The target was the DUF2508 domain-containing protein from Clostridium.

Target sequence: MDRKKIIEIILSQGKYSEEQKEIIKQLEESMLEWEAAKSCFQQVSDAKLIDFAIYREDQAKAKYVYFLSQAKAKGVTLDASYMIEELSSGSKW

Starting minibinder sequence: SDPEVYAIKLIMKFETVGKKYVKKGEVSEEKAIALFIELIADLKILMVDYENNPGKYTEEEAMRLASEIYEKYMRKLEKAVEEAAQ

Here is the predicted structure of the unmutated complex.
């Protein structure tokens, strides 16, 4: 089952306000952007493009952290230990 | 809950710095990843302790402890970079 469909199911359950739903969508979007940036980083071999790939990752990370803070501020419950463990997933530089 | 966001920020910061060193050839990928995994493990232990023991830490104390862990691993990374340059 793809990730987008799972998120749609979670959001359709009526558990979250419209504001909370938007924050969850932005978190997912930033995760997808970060995953794309990681894939780009893995594919570049040109030294000039390496700095660009790292910069693109940092932009996705910053977006993710911003919406994570918003989720906390707006009462979206997130499992931090799970999220920390997920950061080690696919540790390949 | 702020300490949890903060810990994630520290992990991300270490990853960014480590990736730059590895791609410049200033430290081995193996050494940098090992330090990254150890950092994550120590921060996870702290955050699990924080979550499971309400009242044991203020938010400020939890964040300070997370910073100390980050600084420990950052010093190890920088030492590895210095040794590779010799």
């Amino acid at each position: 089952m793809d990730r987008k469909k799972i998120i749609e199911i979670i959001l359709s359950q009526g558990k979250y306000s419209e504001e909370q739903k938007e924050i969850i969508k932005q978190l997912e979007e930033s995760m997808l952007e970060w995953e794309a940036a990681k894939s780009c980083f893995q594919q570049v071999s040109d030294a000039k493009l390496i700095d660009f790939a790292i910069y693109r990752e940092d932009q996705a990370k910053a977006k993710y952290v911003y919406f994570l803070s918003q989720a906390k501020a707006k009462g979206v419950t997130l499992d931090a230990s799970y999220m920390i463990e997920e950061l080690s997933s696919g540790s390949k530089w | 809950s702020d300490p949890e966001v903060y810990a994630i920020k520290l992990i991300m910061k270490f990853e960014t710095v480590g990736k730059k060193y590895v791609k410049k050839g200033e430290v081995s990928e193996e050494k940098a990843i090992a330090l990254f995994i150890e950092l994550i493990a120590d921060l996870k232990i702290l955050m699990v302790d924080y979550e499971n023991n309400p009242g044991k830490y203020t938010e400020e104390e939890a964040m300070r402890l997370a910073s100390e862990i980050y600084e420990k691993y950052m010093r190890k990374l920088e030492k590895a970079v210095e040794e590779a340059a010799q």

Every structure and every effect on binding here was a computational prediction, not a measurement.

## Mutant 1: E15Y

E15Y was expected to weaken binding greatly compared with the starting design, our first template. Glu15, on the binder's first helix, had formed a salt bridge with target Lys61 and rested against Trp93, despite the like charge of nearby Glu57. With tyrosine, no reliable complex emerged, perhaps because the ring was bulky and could not replace the salt bridge.

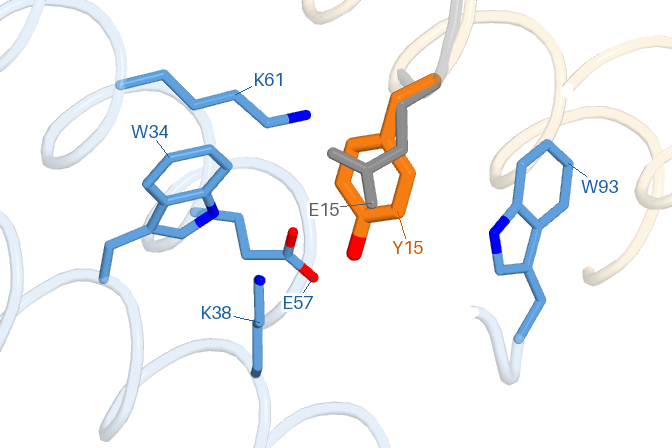
E15Y laid onto the template's pose, with the old side chain gray, the new one orange, and target residues including Glu57, Lys61 and Trp93 blue. These views use one predicted model apiece and draw its polar contacts as dashes; a bond that most other predictions lack is treated as absent in the text.

## Mutant 2: A7M and F14V

When A7M and F14V were modeled together, the complex was destabilized. Binder Ala7 had only grazed target Ile84, while binder Phe14 had leaned on target Trp93. The mutant could not be placed with confidence. Losing an aromatic partner for the tryptophan was a plausible cause, though neither substitution was isolated.

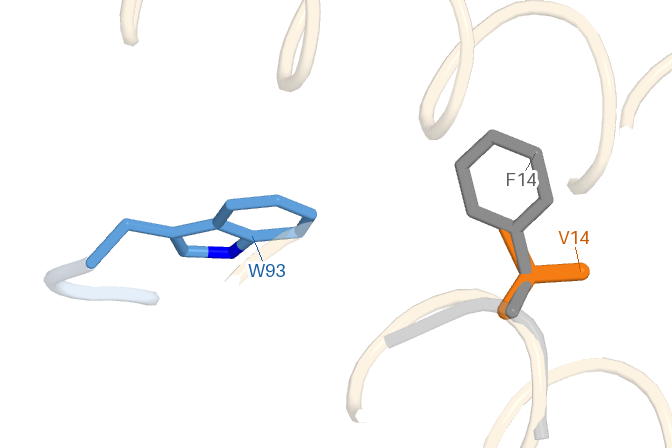
F14V beside target Trp93.

## Mutant 3: V5E and K20R

Predicted binding by the V5E and K20R mutant fell far behind the template's. Binder Val5 had touched target Leu68 and Lys72, and binder Lys20 had lain along target Ile54. The new pose was uncertain. A charge next to the greasy leucine may have been costly, but this pair alone could not show that.

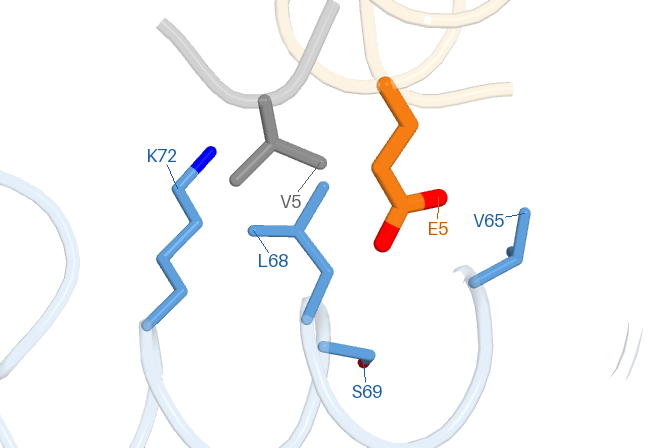
V5E among target Val65, Leu68, Ser69 and Lys72.

## Mutant 4: E15D and V48M

Together, E15D and V48M were predicted to weaken binding sharply. Binder Val48, on the second helix, had scarcely reached target Ser81, whereas binder Glu15 had paired with target Lys61. Aspartate kept the charge on a shorter arm, so reach may have mattered. With a second substitution present and no dependable pose, that remained an inference.

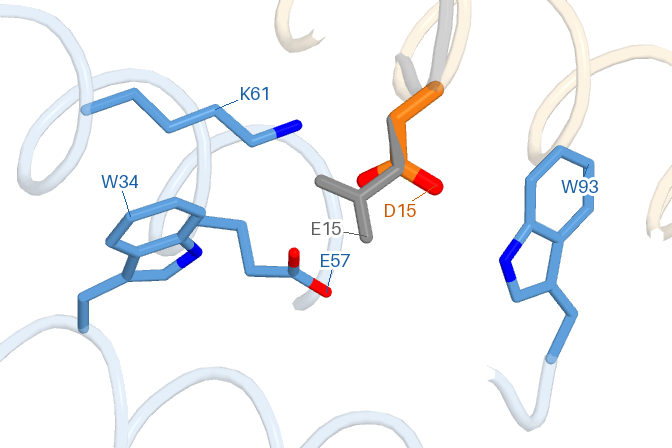
E15D laid onto the template's pose, near target Glu57, Lys61 and Trp93.

## Mutant 5: A32V

Modeling A32V left the complex much less stable. Ala32, on the binder's second helix, had sat directly against target Trp93, and valine gave no convincing arrangement. Why would such a modest change cost so much? Probably there was no room for a branched side chain beside the tryptophan ring.

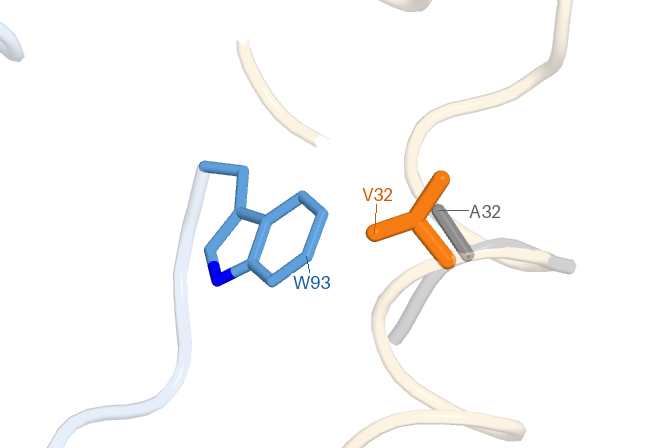
A32V laid onto the template's pose, beside target Trp93.

## Mutant 6: M12A and K44V

The M12A and K44V mutant trailed the template badly in computed binding. Binder Met12 had nestled among target Trp34, Lys61, Tyr64 and Val65, and binder Lys44 had formed a salt bridge with target Glu85. No trustworthy pose remained. Alanine presumably left the pocket empty and valine could not pair with an acid, so either could have contributed.

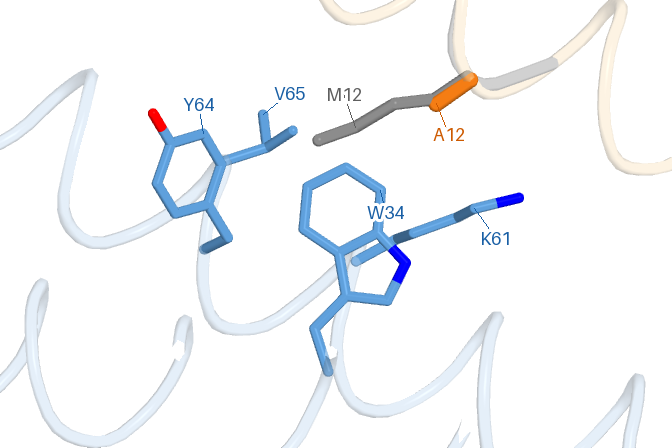
M12A laid onto the template's pose, among target Trp34, Lys61, Tyr64 and Val65.

## Mutant 7: M47W

M47W was expected to weaken binding. Met47, on the binder's second helix, had rested on target Ile84, but the mutant's placement was unclear. Both side chains were hydrophobic, so the likely problem was shape: flexible methionine could adapt where a large, rigid ring could not.

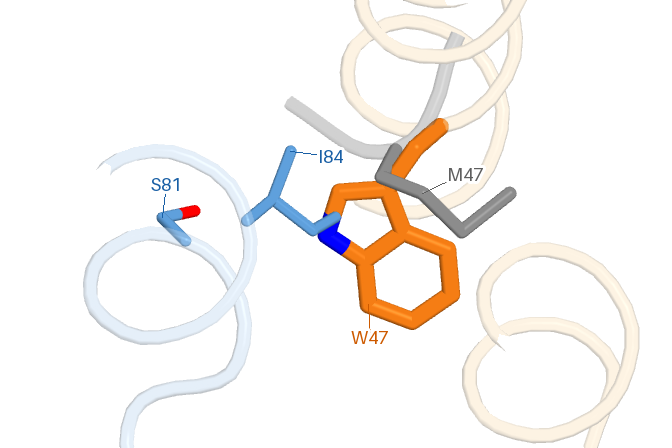
M47W near target Ser81 and Ile84.

## Mutant 8: E29K

When E29K was modeled, the complex was strongly stabilized. Glu29, early in the binder's second helix, had touched target Trp93 and hydrogen-bonded to its backbone. Lysine kept the packing without that bond. Elsewhere, binder Glu15 gained a hydrogen bond to target Ser91, binder Lys19 gained one to the backbone of target Lys92, and binder Phe36 met target Ser91, while binder Ile8 left target Ile84.

Trp93 ended the target chain, so a positive charge near its terminal carboxylate may have helped the whole tail settle. This mutant became the template.

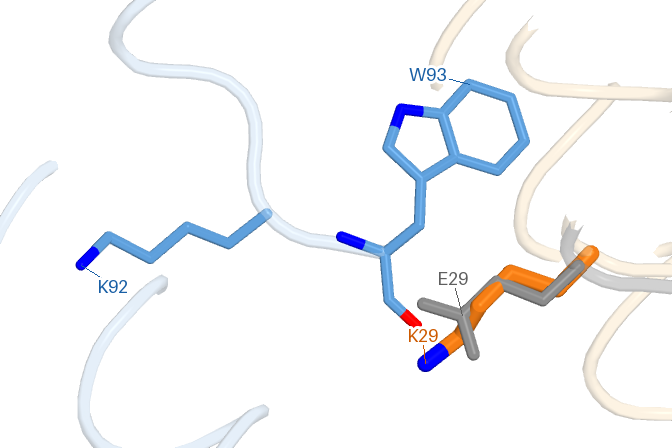
E29K beside target Lys92 and Trp93.

## Mutant 9: A7N

Predicted binding by the A7N mutant trailed that of the new template. Neither residue at binder position 7 held a steady target contact, but the neighbors shifted. Binder Ile8 traded target Leu68 and Leu87 for Ile84, binder Ile11 lost target Ile84, and binder Met12 gained target Met83 and Leu87. Asparagine, polar and a poor helix former, may have disturbed this hydrophobic patch indirectly.

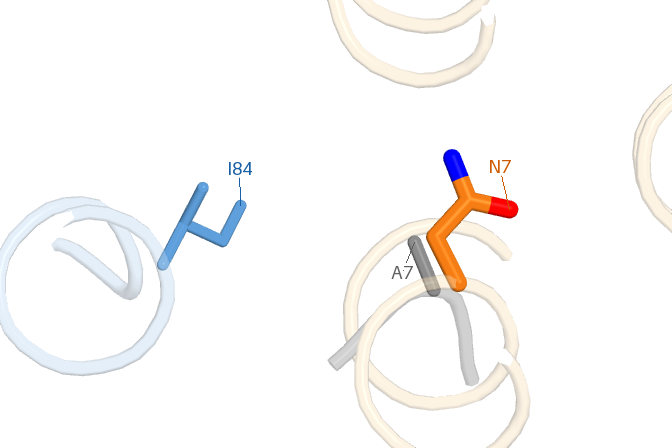
A7N near target Ile84.

## Mutant 10: V5D

V5D was predicted to weaken binding severely. Binder Val5 had packed against target Leu68, and aspartate left no credible pose. This time the acid came alone, which strengthened the suspicion raised by V5E that the site needed a nonpolar side chain, even with target Lys72 nearby.

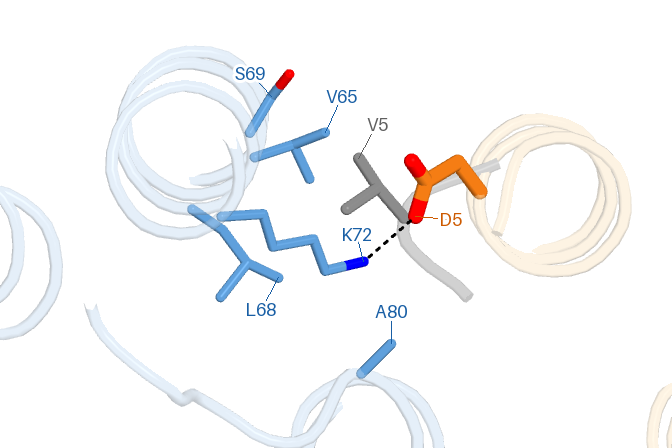
V5D among target Val65, Leu68, Ser69 and Lys72.

## Mutant 11: E51Q

With E51Q modeled, the complex was essentially unaffected. Binder Glu51 had only brushed target Ala80 and Ser81. Glutamine brushed those and Asp79, while binder Val5 picked up target Lys72. The charge at this edge position apparently mattered little, and the substitution was not kept.

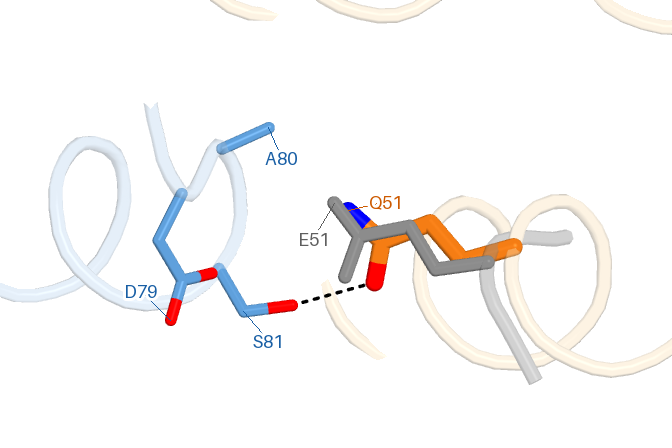
E51Q near target Asp79, Ala80 and Ser81.

## Mutant 12: K19T and I33Y

Computed binding with K19T and I33Y lagged far behind the template's. Binder Lys19 had been busy, lying against target Phe41 and Trp93, pairing with Glu57 and hydrogen-bonding to the Lys92 backbone. Binder Ile33 had also touched target Trp93. The mutant found no clear pose. Threonine lacked lysine's reach and charge, and tyrosine may have crowded the tryptophan, but their effects could not be separated.

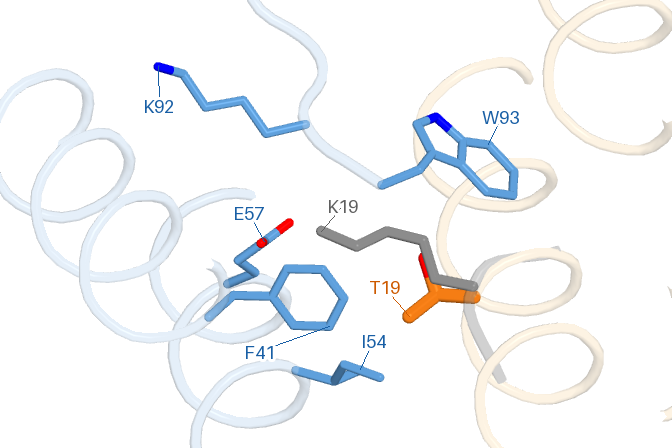
K19T laid onto the template's pose, near target Phe41, Glu57, Lys92 and Trp93.

## Mutant 13: A7L

A7L was expected to leave binding about as it was. Leucine reached target Ile84, where binder Ala7 had made no lasting contact. The position thus seemed to tolerate a helix-friendly hydrophobic residue better than asparagine, but the added contact brought no clear benefit, and alanine stayed.

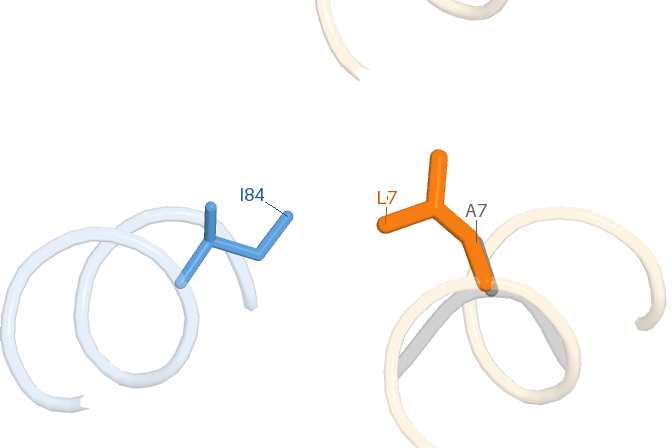
A7L beside target Ile84.

## Mutant 14: I33V

When I33V was modeled, the stability of the complex hardly changed. Valine at binder position 33 met target Trp93 as isoleucine had, suggesting that the extra carbon was dispensable. The template kept isoleucine.

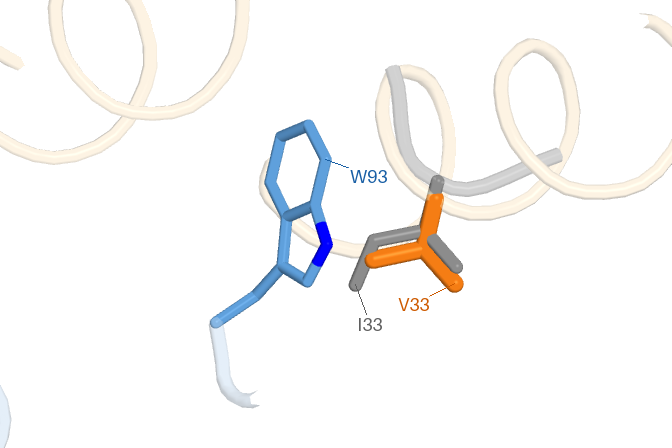
I33V beside target Trp93.

## Mutant 15: E4L

Predicted binding by the E4L mutant surpassed the template's. Glu4, at the start of the binder's first helix, had formed a salt bridge with target Lys72 and touched Ala80. Leucine gave up the bridge and settled against target Leu78, Ala80 and Ile84. Binder Lys44 also gained packing with target Ile84 and Glu85, as did binder Val48 with target Ser81. Covering a hydrophobic patch was probably worth more than an exposed charge pair. E4L joined E29K in the template.

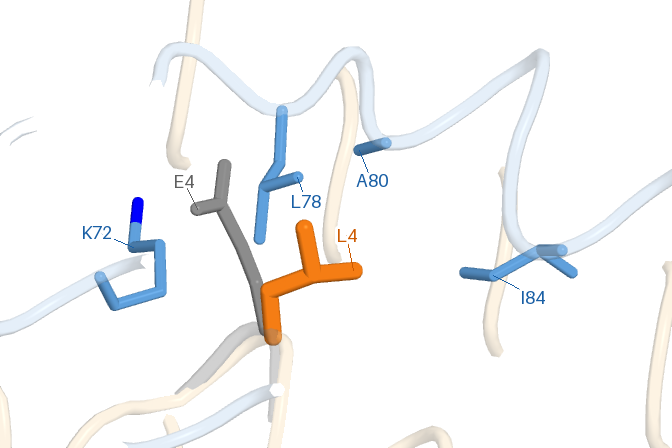
E4L among target Lys72, Leu78, Ala80 and Ile84.

## Mutant 16: I8T

I8T was expected to reduce binding. Binder Ile8 had contacted target Leu68 and Leu87, and threonine kept both and added Tyr64. The contacts alone therefore did not explain the loss. Burying a hydroxyl group among nonpolar neighbors was one possible cost.

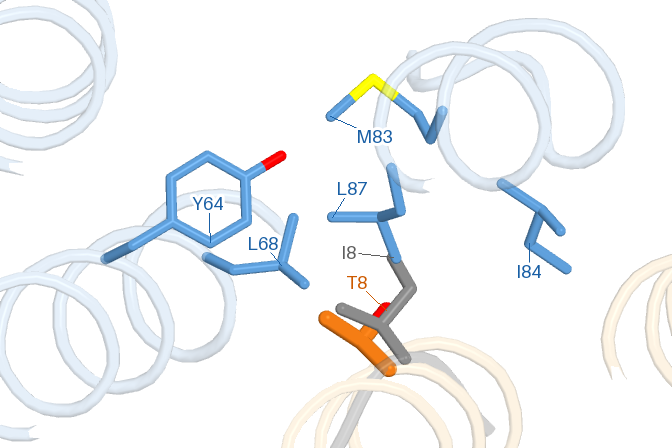
I8T among target Tyr64, Leu68 and Leu87.

## Mutant 17: M12K

Modeling M12K destabilized the complex greatly. Lysine was long and flexible like binder Met12, yet it yielded no reliable pose. The pocket lined by target Trp34, Tyr64 and Val65 probably could not accommodate a charge, especially a positive one beside target Lys61.

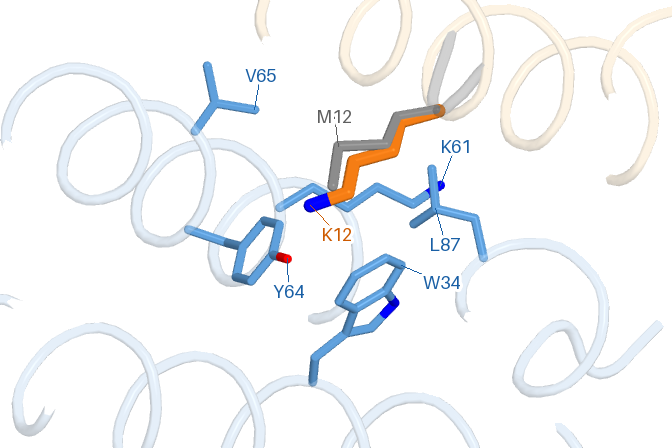
M12K laid onto the template's pose, among target Trp34, Lys61, Tyr64 and Val65.

## Mutant 18: L4Y and F36W

The L4Y and F36W mutant fell far short of the template in predicted binding. Tyrosine at binder position 4 kept target Ala80 but lost Leu78 and Ile84. Tryptophan at binder position 36 kept target Ser91 and Trp93 and added Ser88. Meanwhile, binder Ile11 lost target Leu87, and binder Lys44 no longer packed against target Ser81 and Glu85. Either larger side chain might have pried the surfaces apart.

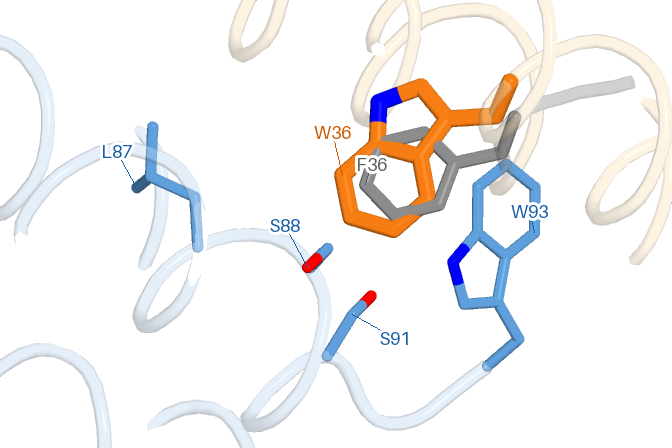
F36W near target Leu87, Ser88, Ser91 and Trp93.

## Mutant 19: K20R and V22A

K20R and V22A together were expected to improve binding. Arginine at binder position 20 kept lysine's contact with target Ile54 and added a salt bridge to Asp51. Alanine at binder position 22 still touched target Trp93, as valine had. Binder Lys23 gained target Val44, and binder Lys24 reached target Ile50 and paired with Asp51, although binder Ile8 lost target Leu68.

The new charge pairs offered a plausible explanation, but extra room for the tryptophan could also have helped. Both substitutions were carried forward. The result also pointed further toward V5E as the trouble in the earlier mutant containing K20R.

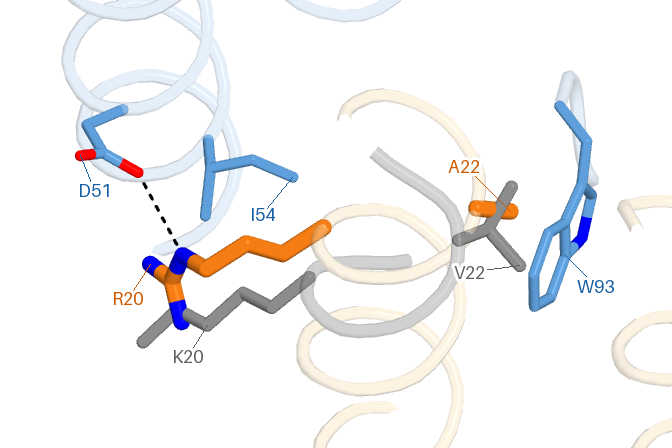
K20R and V22A with target Asp51, Ile54 and Trp93.

## What the target wanted

The best design overall carried E4L, K20R, V22A and E29K. Its interface was modeled with confidence, and its predicted binding far exceeded that of the starting design.

Final sequence: SDPLVYAIKLIMKFETVGKRYAKKGEVSKEKAIALFIELIADLKILMVDYENNPGKYTEEEAMRLASEIYEKYMRKLEKAVEEAAQ

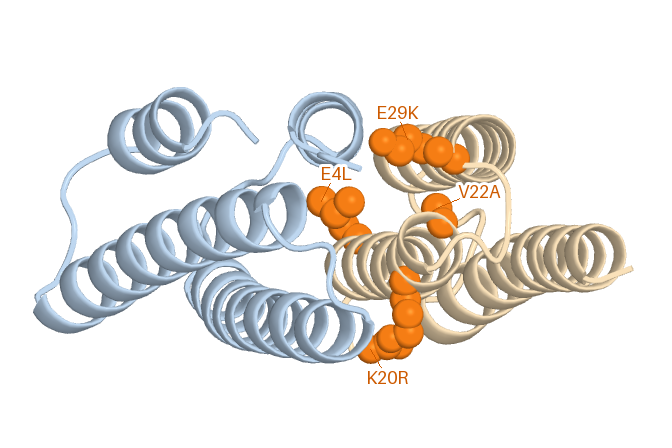
The final complex, with the target pale blue, the binder pale orange and the side chains that differed from the start as orange spheres.

So what did the predictions favor? First, they favored nonpolar side chains along the binder's first helix: Leu4 against target Leu78, Ala80 and Ile84, Val5 against target Leu68, Ile8 and Ile11 against target Leu87, and Met12 in the pocket by target Trp34 and Tyr64.

Second, they favored a close fit around target Trp93, with a small residue at binder position 32, isoleucine or valine at 33, and lysine over glutamate at 29.

Third, they favored long, complementary charged side chains. Binder Glu15 paired with target Lys61, binder Lys19 with target Glu57, and binder Arg20 and Lys24 with target Asp51, although much of that evidence came from double substitutions.

The changes to avoid were charged or polar residues in the hydrophobic patch, loss of the central salt bridges, and extra bulk at binder positions 32 and 47, and possibly at 4 and 36.